# Substitutions in a minibinder against a bacterial DUF6855 domain-containing protein

Target, a DUF6855 domain-containing protein from bacteria: MIQKLYTPSKRKTFHFGFSLDDEFITITTEKGYEHQYLKRALEDLYLWLWEEKQGGWVFLGSTGEENTPQPETVEAWARAKENPIGGFYGITAGRKGRFSSYIPSILEFQGFAEIENKSQNIRMRALSA

Starting minibinder: NEEESAEEAARELEAELQRMLRRMMRSSPGSRQRFFRRLQKELRKLLRRALKSFKGEGAKEARREFVRAMMRMNSLLYKAMNQ

All structures and binding effects described here are computed, and none has been tested by experiment.

## 1. R44Y+R64K+V67S+Y78W

The mutant R44Y+R64K+V67S+Y78W is predicted to impair binding, so the starting design remains the parent sequence. In the parent, binder Arg44 on helix 2 hydrogen-bonds to the backbone of target Gly111. On helix 3, Arg64 forms a salt bridge with target Asp44, Val67 rests against target Glu43, Tyr46 and Leu47, and Tyr78 meets target Met1 and Phe109. The mutant cannot be placed reliably. Burying a polar serine at position 67 may be costly, but no substitution can be singled out.

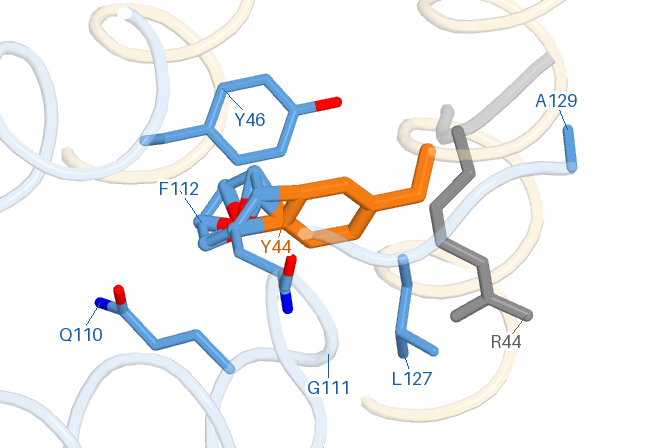
R44Y near target Gly111 and Phe112, with the old side chain in gray, the new one in orange and target residues in blue. Dashes in these pictures mark polar contacts in a single prediction; the text goes by what most predictions agree on, which may be fewer bonds.

## 2. R48G+V67L+K79Y

With R48G+V67L+K79Y, computed binding is essentially unchanged, and the parent sequence stays. Binder Leu67 keeps valine's partners. Glycine at position 48 on helix 2 gives up most of arginine's contact with target Ser128 and Ala129, while Tyr79 on helix 3 sits more fully against target Met1. Gains and losses may cancel.

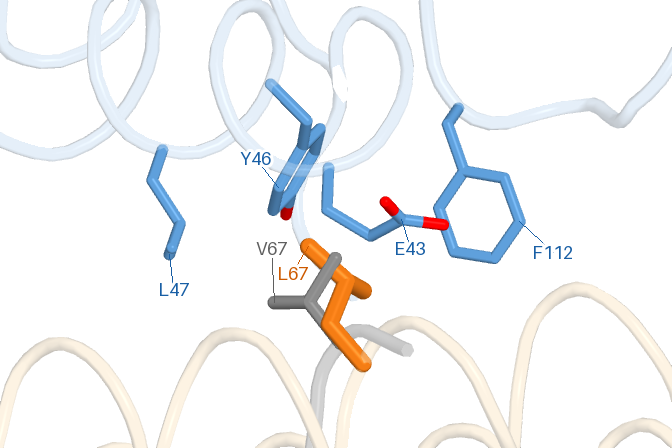
V67L beside target Glu43, Tyr46 and Leu47.

## 3. R44Q+L47A+R64H+R68N

R44Q+L47A+R64H+R68N is predicted to be harmful and is dropped. In the parent sequence, binder Leu47 on helix 2 lies against target Tyr46 and Phe112, while Arg64 and Arg68 on helix 3 pair with target Asp44 and Glu43. The mutant's position is uncertain, plausibly because it shrinks a hydrophobic anchor and removes positive charge facing an acidic helix.

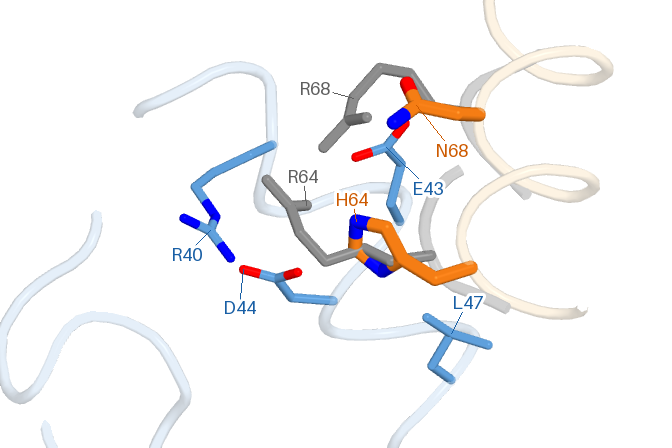
R64H and R68N near target Glu43 and Asp44.

## 4. R44Y+M70V+Y78M

Computed binding goes up with R44Y+M70V+Y78M, which becomes the parent sequence. Binder Tyr44 trades arginine's backbone hydrogen bond for contact with target Phe112 and Ala129, a nonpolar surface that should suit a ring. On helix 3, Val70 preserves methionine's contact with target Phe112, and Met78 keeps target Phe109 but releases Met1. R44Y also appears in mutant 1, so its value has to be read alongside its companions.

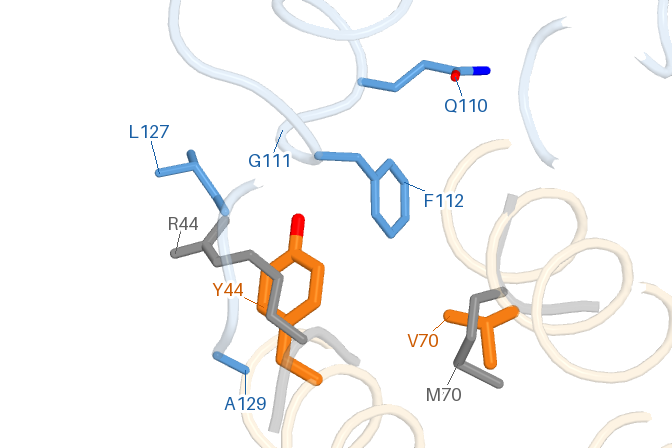
R44Y and M70V around target Phe112 and Ala129.

## 5. L47F+R68H

The pair L47F+R68H is predicted to impair binding and is not kept. No dependable complex emerges. Binder Leu47 may fit target Tyr46 and Phe112 too closely to make room for a ring. Histidine, shorter and mostly neutral, is also a poor substitute for Arg68, which in this parent forms a salt bridge with target Glu23 and lies along Glu43.

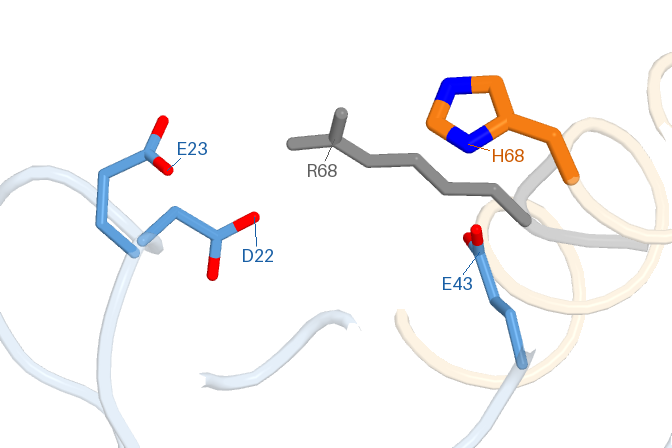
R68H near target Asp22, Glu23 and Glu43.

## 6. M71L+M73A+M78F

Computed binding goes down sharply with M71L+M73A+M78F, leaving the parent sequence in place. Binder Met71 on helix 3 normally nestles among target Leu42, Glu43, Tyr46 and Phe112, whereas Met78 meets Phe109 and Met73 has no steady partner. Branched leucine may fit less well than flexible methionine at position 71, though the mutant's placement is too uncertain to show this.

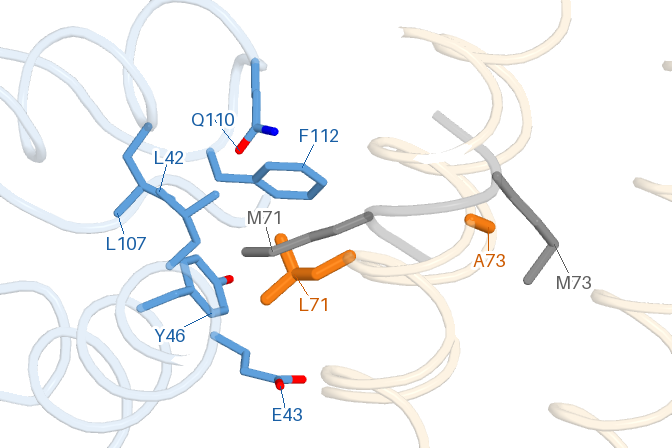
M71L and M73A with target Leu42, Glu43, Tyr46 and Phe112.

## 7. L51I+R68K

L51I+R68K is predicted to be harmful, and the parent sequence is retained. On helix 2, binder Ile51 keeps leucine's contact with target Trp50 and adds Tyr46. Lys68 still lies along target Glu43 but lacks arginine's salt bridge to Glu23, and binder Tyr44 loses target Ala129. Positive charge alone may not replace arginine's reach, although isoleucine's poorer fit to a helical backbone could also matter.

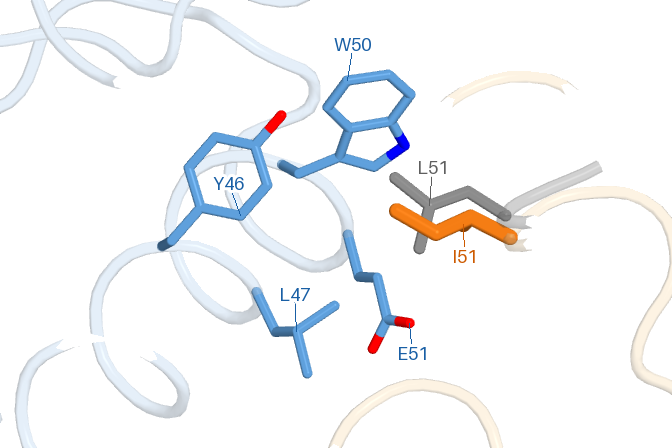
L51I beside target Tyr46 and Trp50.

## 8. Y44Q+M71L+N74A+M78H

For Y44Q+M71L+N74A+M78H, computed binding goes down, and the mutant is set aside. Binder Gln44 hydrogen-bonds to the backbone of target Gly111 but abandons Phe112 and Ala129. Leu71 loses target Leu42, and Ala74 on helix 3 cannot make asparagine's hydrogen bond to the backbone of target Gln110. His78 meets target Phe109 and Gln110, and binder Gln40 gains hydrogen bonds to their backbones. These additions apparently do not make up for the losses.

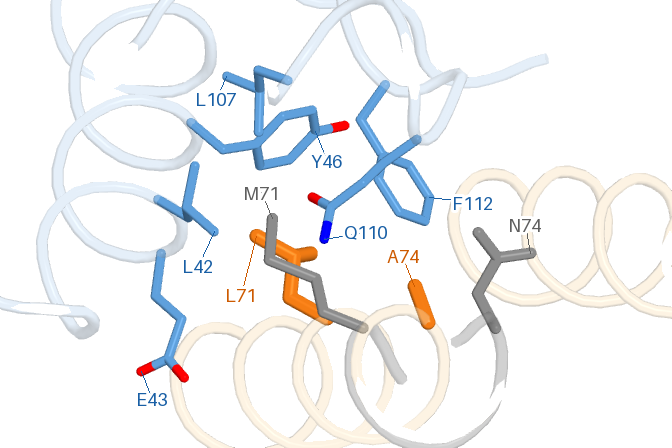
M71L and N74A near target Leu42, Gln110 and Phe112.

## 9. L47I+S75A

The substitutions L47I+S75A are predicted to impair binding and are discarded. The model finds no trustworthy arrangement for the mutant. Binder Ser75 on helix 3 only grazes target Gln110 in the parent, so suspicion falls more on position 47. Isoleucine is as hydrophobic as leucine but branches nearer the backbone, which may spoil the fit against target Tyr46 and Phe112.

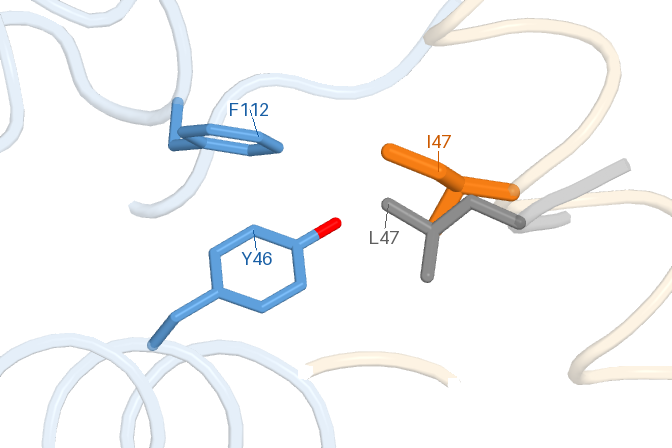
L47I beside target Tyr46 and Phe112.

## 10. S5A+S75D

S5A+S75D is predicted to be helpful and gives the new parent sequence. The contacts do not explain why. Binder position 5 on helix 1 has no steady partner before or after, Asp75 only brushes target Met1 and Phe18, and binder Leu51 loses target Trp50. Alanine might stabilize helix 1, or aspartate might suit the local charges.

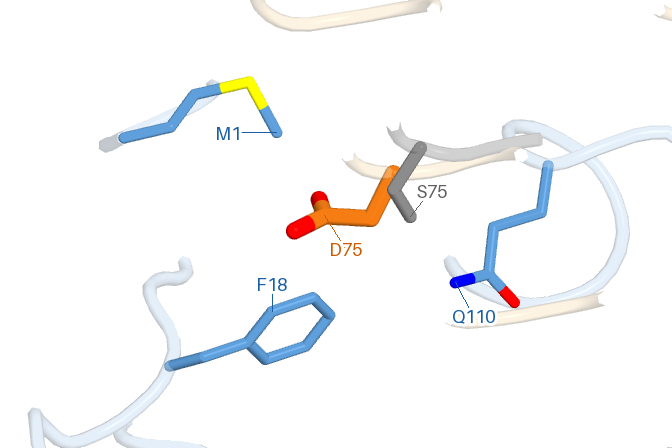
S75D near target Met1, Phe18 and Gln110.

## 11. R48K+M78F

With R48K+M78F, computed binding goes down, so neither substitution is adopted here. Binder Lys48 only skims target Ser128 and Ala129, where arginine rests against Ser128. Phe78 likewise makes only light contact with target Phe109 and Gln110, where methionine sits against Phe109. Looser contact at both sites may outweigh binder Leu51 regaining target Trp50.

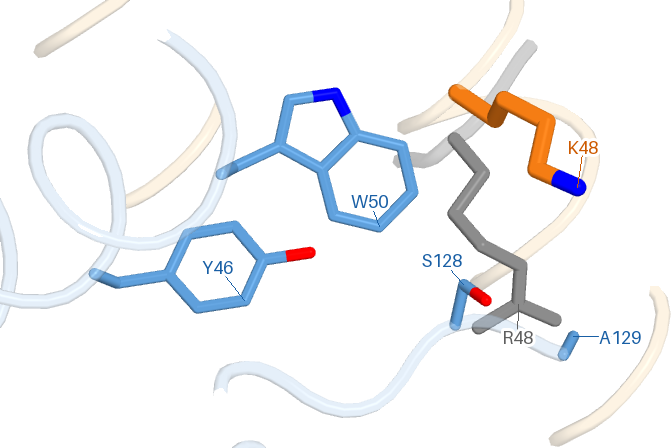
R48K near target Ser128 and Ala129.

## 12. Y44V+R48Y+R63L

The mutant Y44V+R48Y+R63L is predicted to be harmful, and the parent sequence stands. Binder Val44 keeps target Phe112 but falls short of Gly111 and Ala129. On helix 3, Leu63 exchanges arginine's salt bridge with target Glu51 for contact with target Leu47. Tyr48 adds target Trp50 to its Ser128 contact, so the ring finds room, and the losses at positions 44 and 63 seem likelier causes.

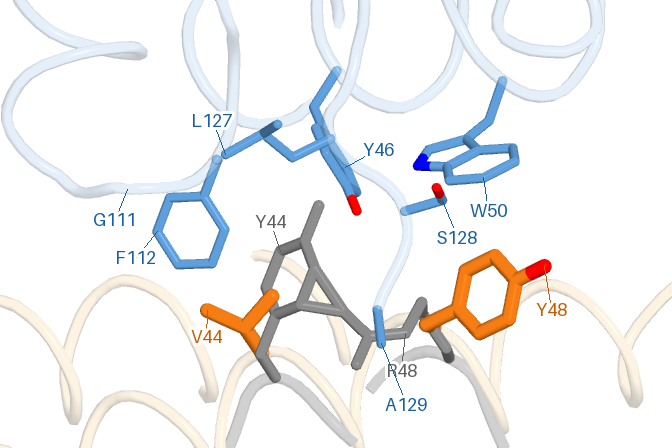
Y44V and R48Y with target Trp50, Phe112 and Ser128.

## 13. R48F+L51M+M78F+K79T

R48F+L51M+M78F+K79T is predicted to improve binding greatly and takes over as the parent sequence. Binder Phe48 spreads across target Leu127, Ser128 and Ala129, and Met51 meets target Trp50, whereas the parent's leucine meets target Leu47. Phe78 settles against target Met1 and Phe109 as Thr79 releases Met1. Binder Lys60 on helix 3 also gains a salt bridge with target Glu52.

Broader nonpolar contact probably contributes, though the credit is shared. M78F also appears in mutants 6 and 11, so its value seems to depend on context, perhaps on the smaller neighbor at position 79.

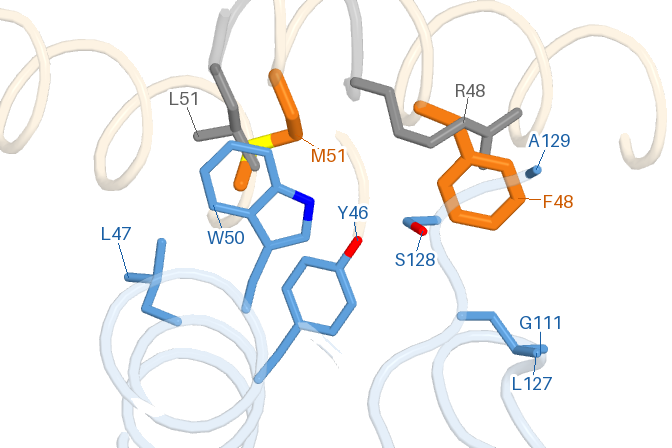
R48F and L51M with target Trp50, Leu127, Ser128 and Ala129.

## 14. E61A+V70I+M71L+F78D

Computed binding goes down steeply with E61A+V70I+M71L+F78D, which is rejected. The mutant has no reliable placement. Aspartate at binder position 78 would bring a charge against nonpolar target Met1 and Phe109, while Ile70 and Leu71 reshape the surface facing target Phe112. Either could be costly. Binder Glu61 on helix 3 has no steady target contact to lose.

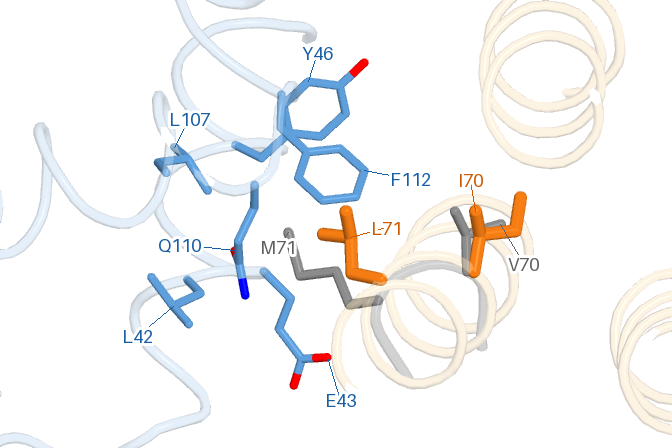
M71L and V70I near target Leu42 and Phe112, with the mutant laid onto the parent's pose.

## 15. K52I+K60Y+R64N+V67L

K52I+K60Y+R64N+V67L is predicted to be very harmful and is not carried forward. Its position on the target is unresolved. Binder Lys52 on helix 2 is only a marginal neighbor of target Trp50 and Ser128, but Lys60 and Arg64 form salt bridges with target Glu52 and Asp44. Removing those charges is the more plausible cause, since Leu67 is accommodated in mutant 2.

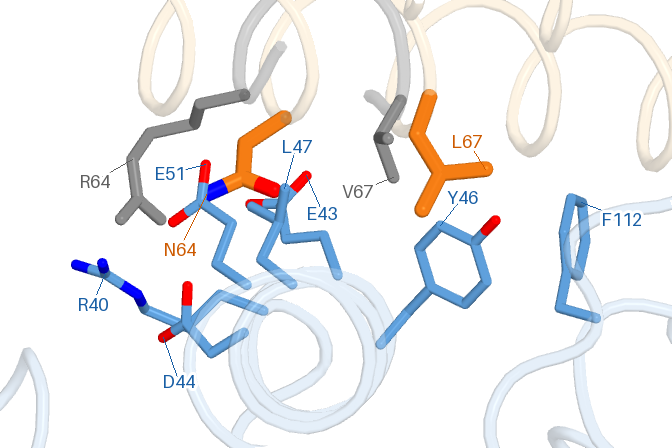
R64N and V67L near target Glu43, Asp44 and Tyr46, with the mutant laid onto the parent's pose.

## 16. Q18E+M51L+L77A

For Q18E+M51L+L77A, computed binding goes down markedly, and the parent sequence is kept. Binder Leu51 meets target Trp50 as methionine does, and positions 18 on helix 1 and 77 on helix 3 have no steady partners. Binder Lys60 loses its salt bridge to target Glu52, and Arg63 loses some contact with Glu51. These changes hardly explain so large a drop, and L77A might weaken the binder's own core.

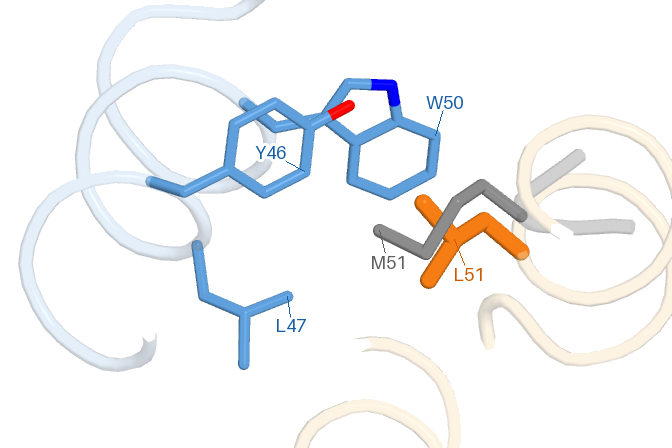
M51L beside target Tyr46, Leu47 and Trp50.

## 17. S27M+Y44Q+M71L

S27M+Y44Q+M71L is predicted to impair binding and is passed over. Binder Gln44 hydrogen-bonds to the backbone of target Gly111, replacing tyrosine's bond to the Gln110 backbone and its broad contact with Gln110, Gly111 and Phe112. Leu71 keeps methionine's partners, and loop position 27 has no steady contact. Losing the ring may be the main cost, though the salt bridge from binder Lys60 to target Glu52 also disappears.

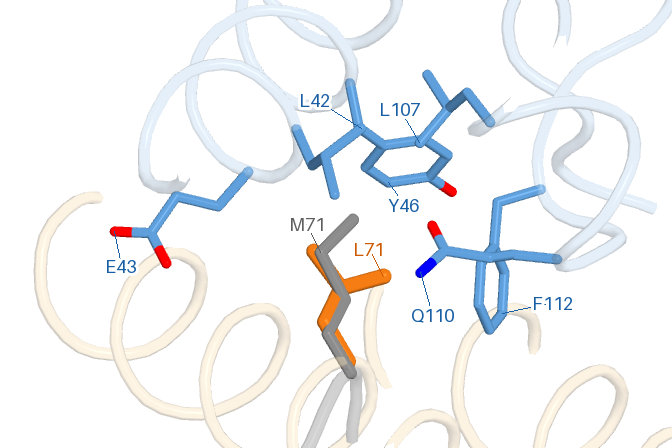
M71L among target Leu42, Glu43 and Phe112.

## What the predictions favor for this target

The best design overall is mutant 13: NEEEAAEEAARELEAELQRMLRRMMRSSPGSRQRFFRRLQKELYKLLFRAMKSFKGEGAKEARREFVRAVMRMNDLLFTAMNQ

It carries S5A+R44Y+R48F+L51M+M70V+S75D+Y78F+K79T. Its interface is modeled with confidence, and its predicted binding is far better than that of the starting design.

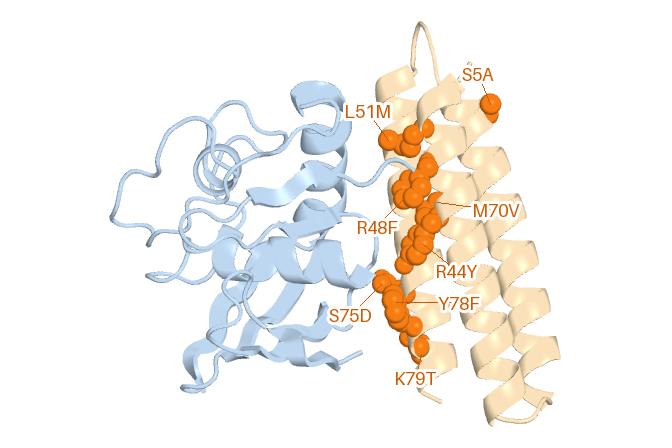
The final complex, with the target in pale blue, the binder in pale orange and side chains that differ from the start as orange spheres.

The predictions favor a closely fitted nonpolar center around target Phe112, supplied by binder Leu47, Val70 and Met71, with Val67 against target Tyr46. Every mutant that replaces binder Leu47 or Met71 lowers computed binding, although none changes either alone. Beside them, binder Asn74 offers a hydrogen bond to the backbone of target Gln110.

Around this center, the models favor large, mostly nonpolar binder side chains: Tyr44 over target Gln110 to Phe112, Phe48 along target Leu127 to Ala129, Met51 against target Trp50, and Phe78, in combination with Thr79, against target Met1 and Phe109.

Along the target's acidic helix, they favor long, positive side chains. Binder Lys60, Arg63, Arg64 and Arg68 pair with target Glu52, Glu51, Asp44 and Glu43, respectively. Binder Asp75 pairs with target Lys39 in the final model, despite lying near target Asp22.

The changes to avoid, judging from these combined substitutions, are removing those positive charges, shrinking binder Tyr44, reshaping positions 47 or 71 even conservatively, and placing a negative charge at position 78.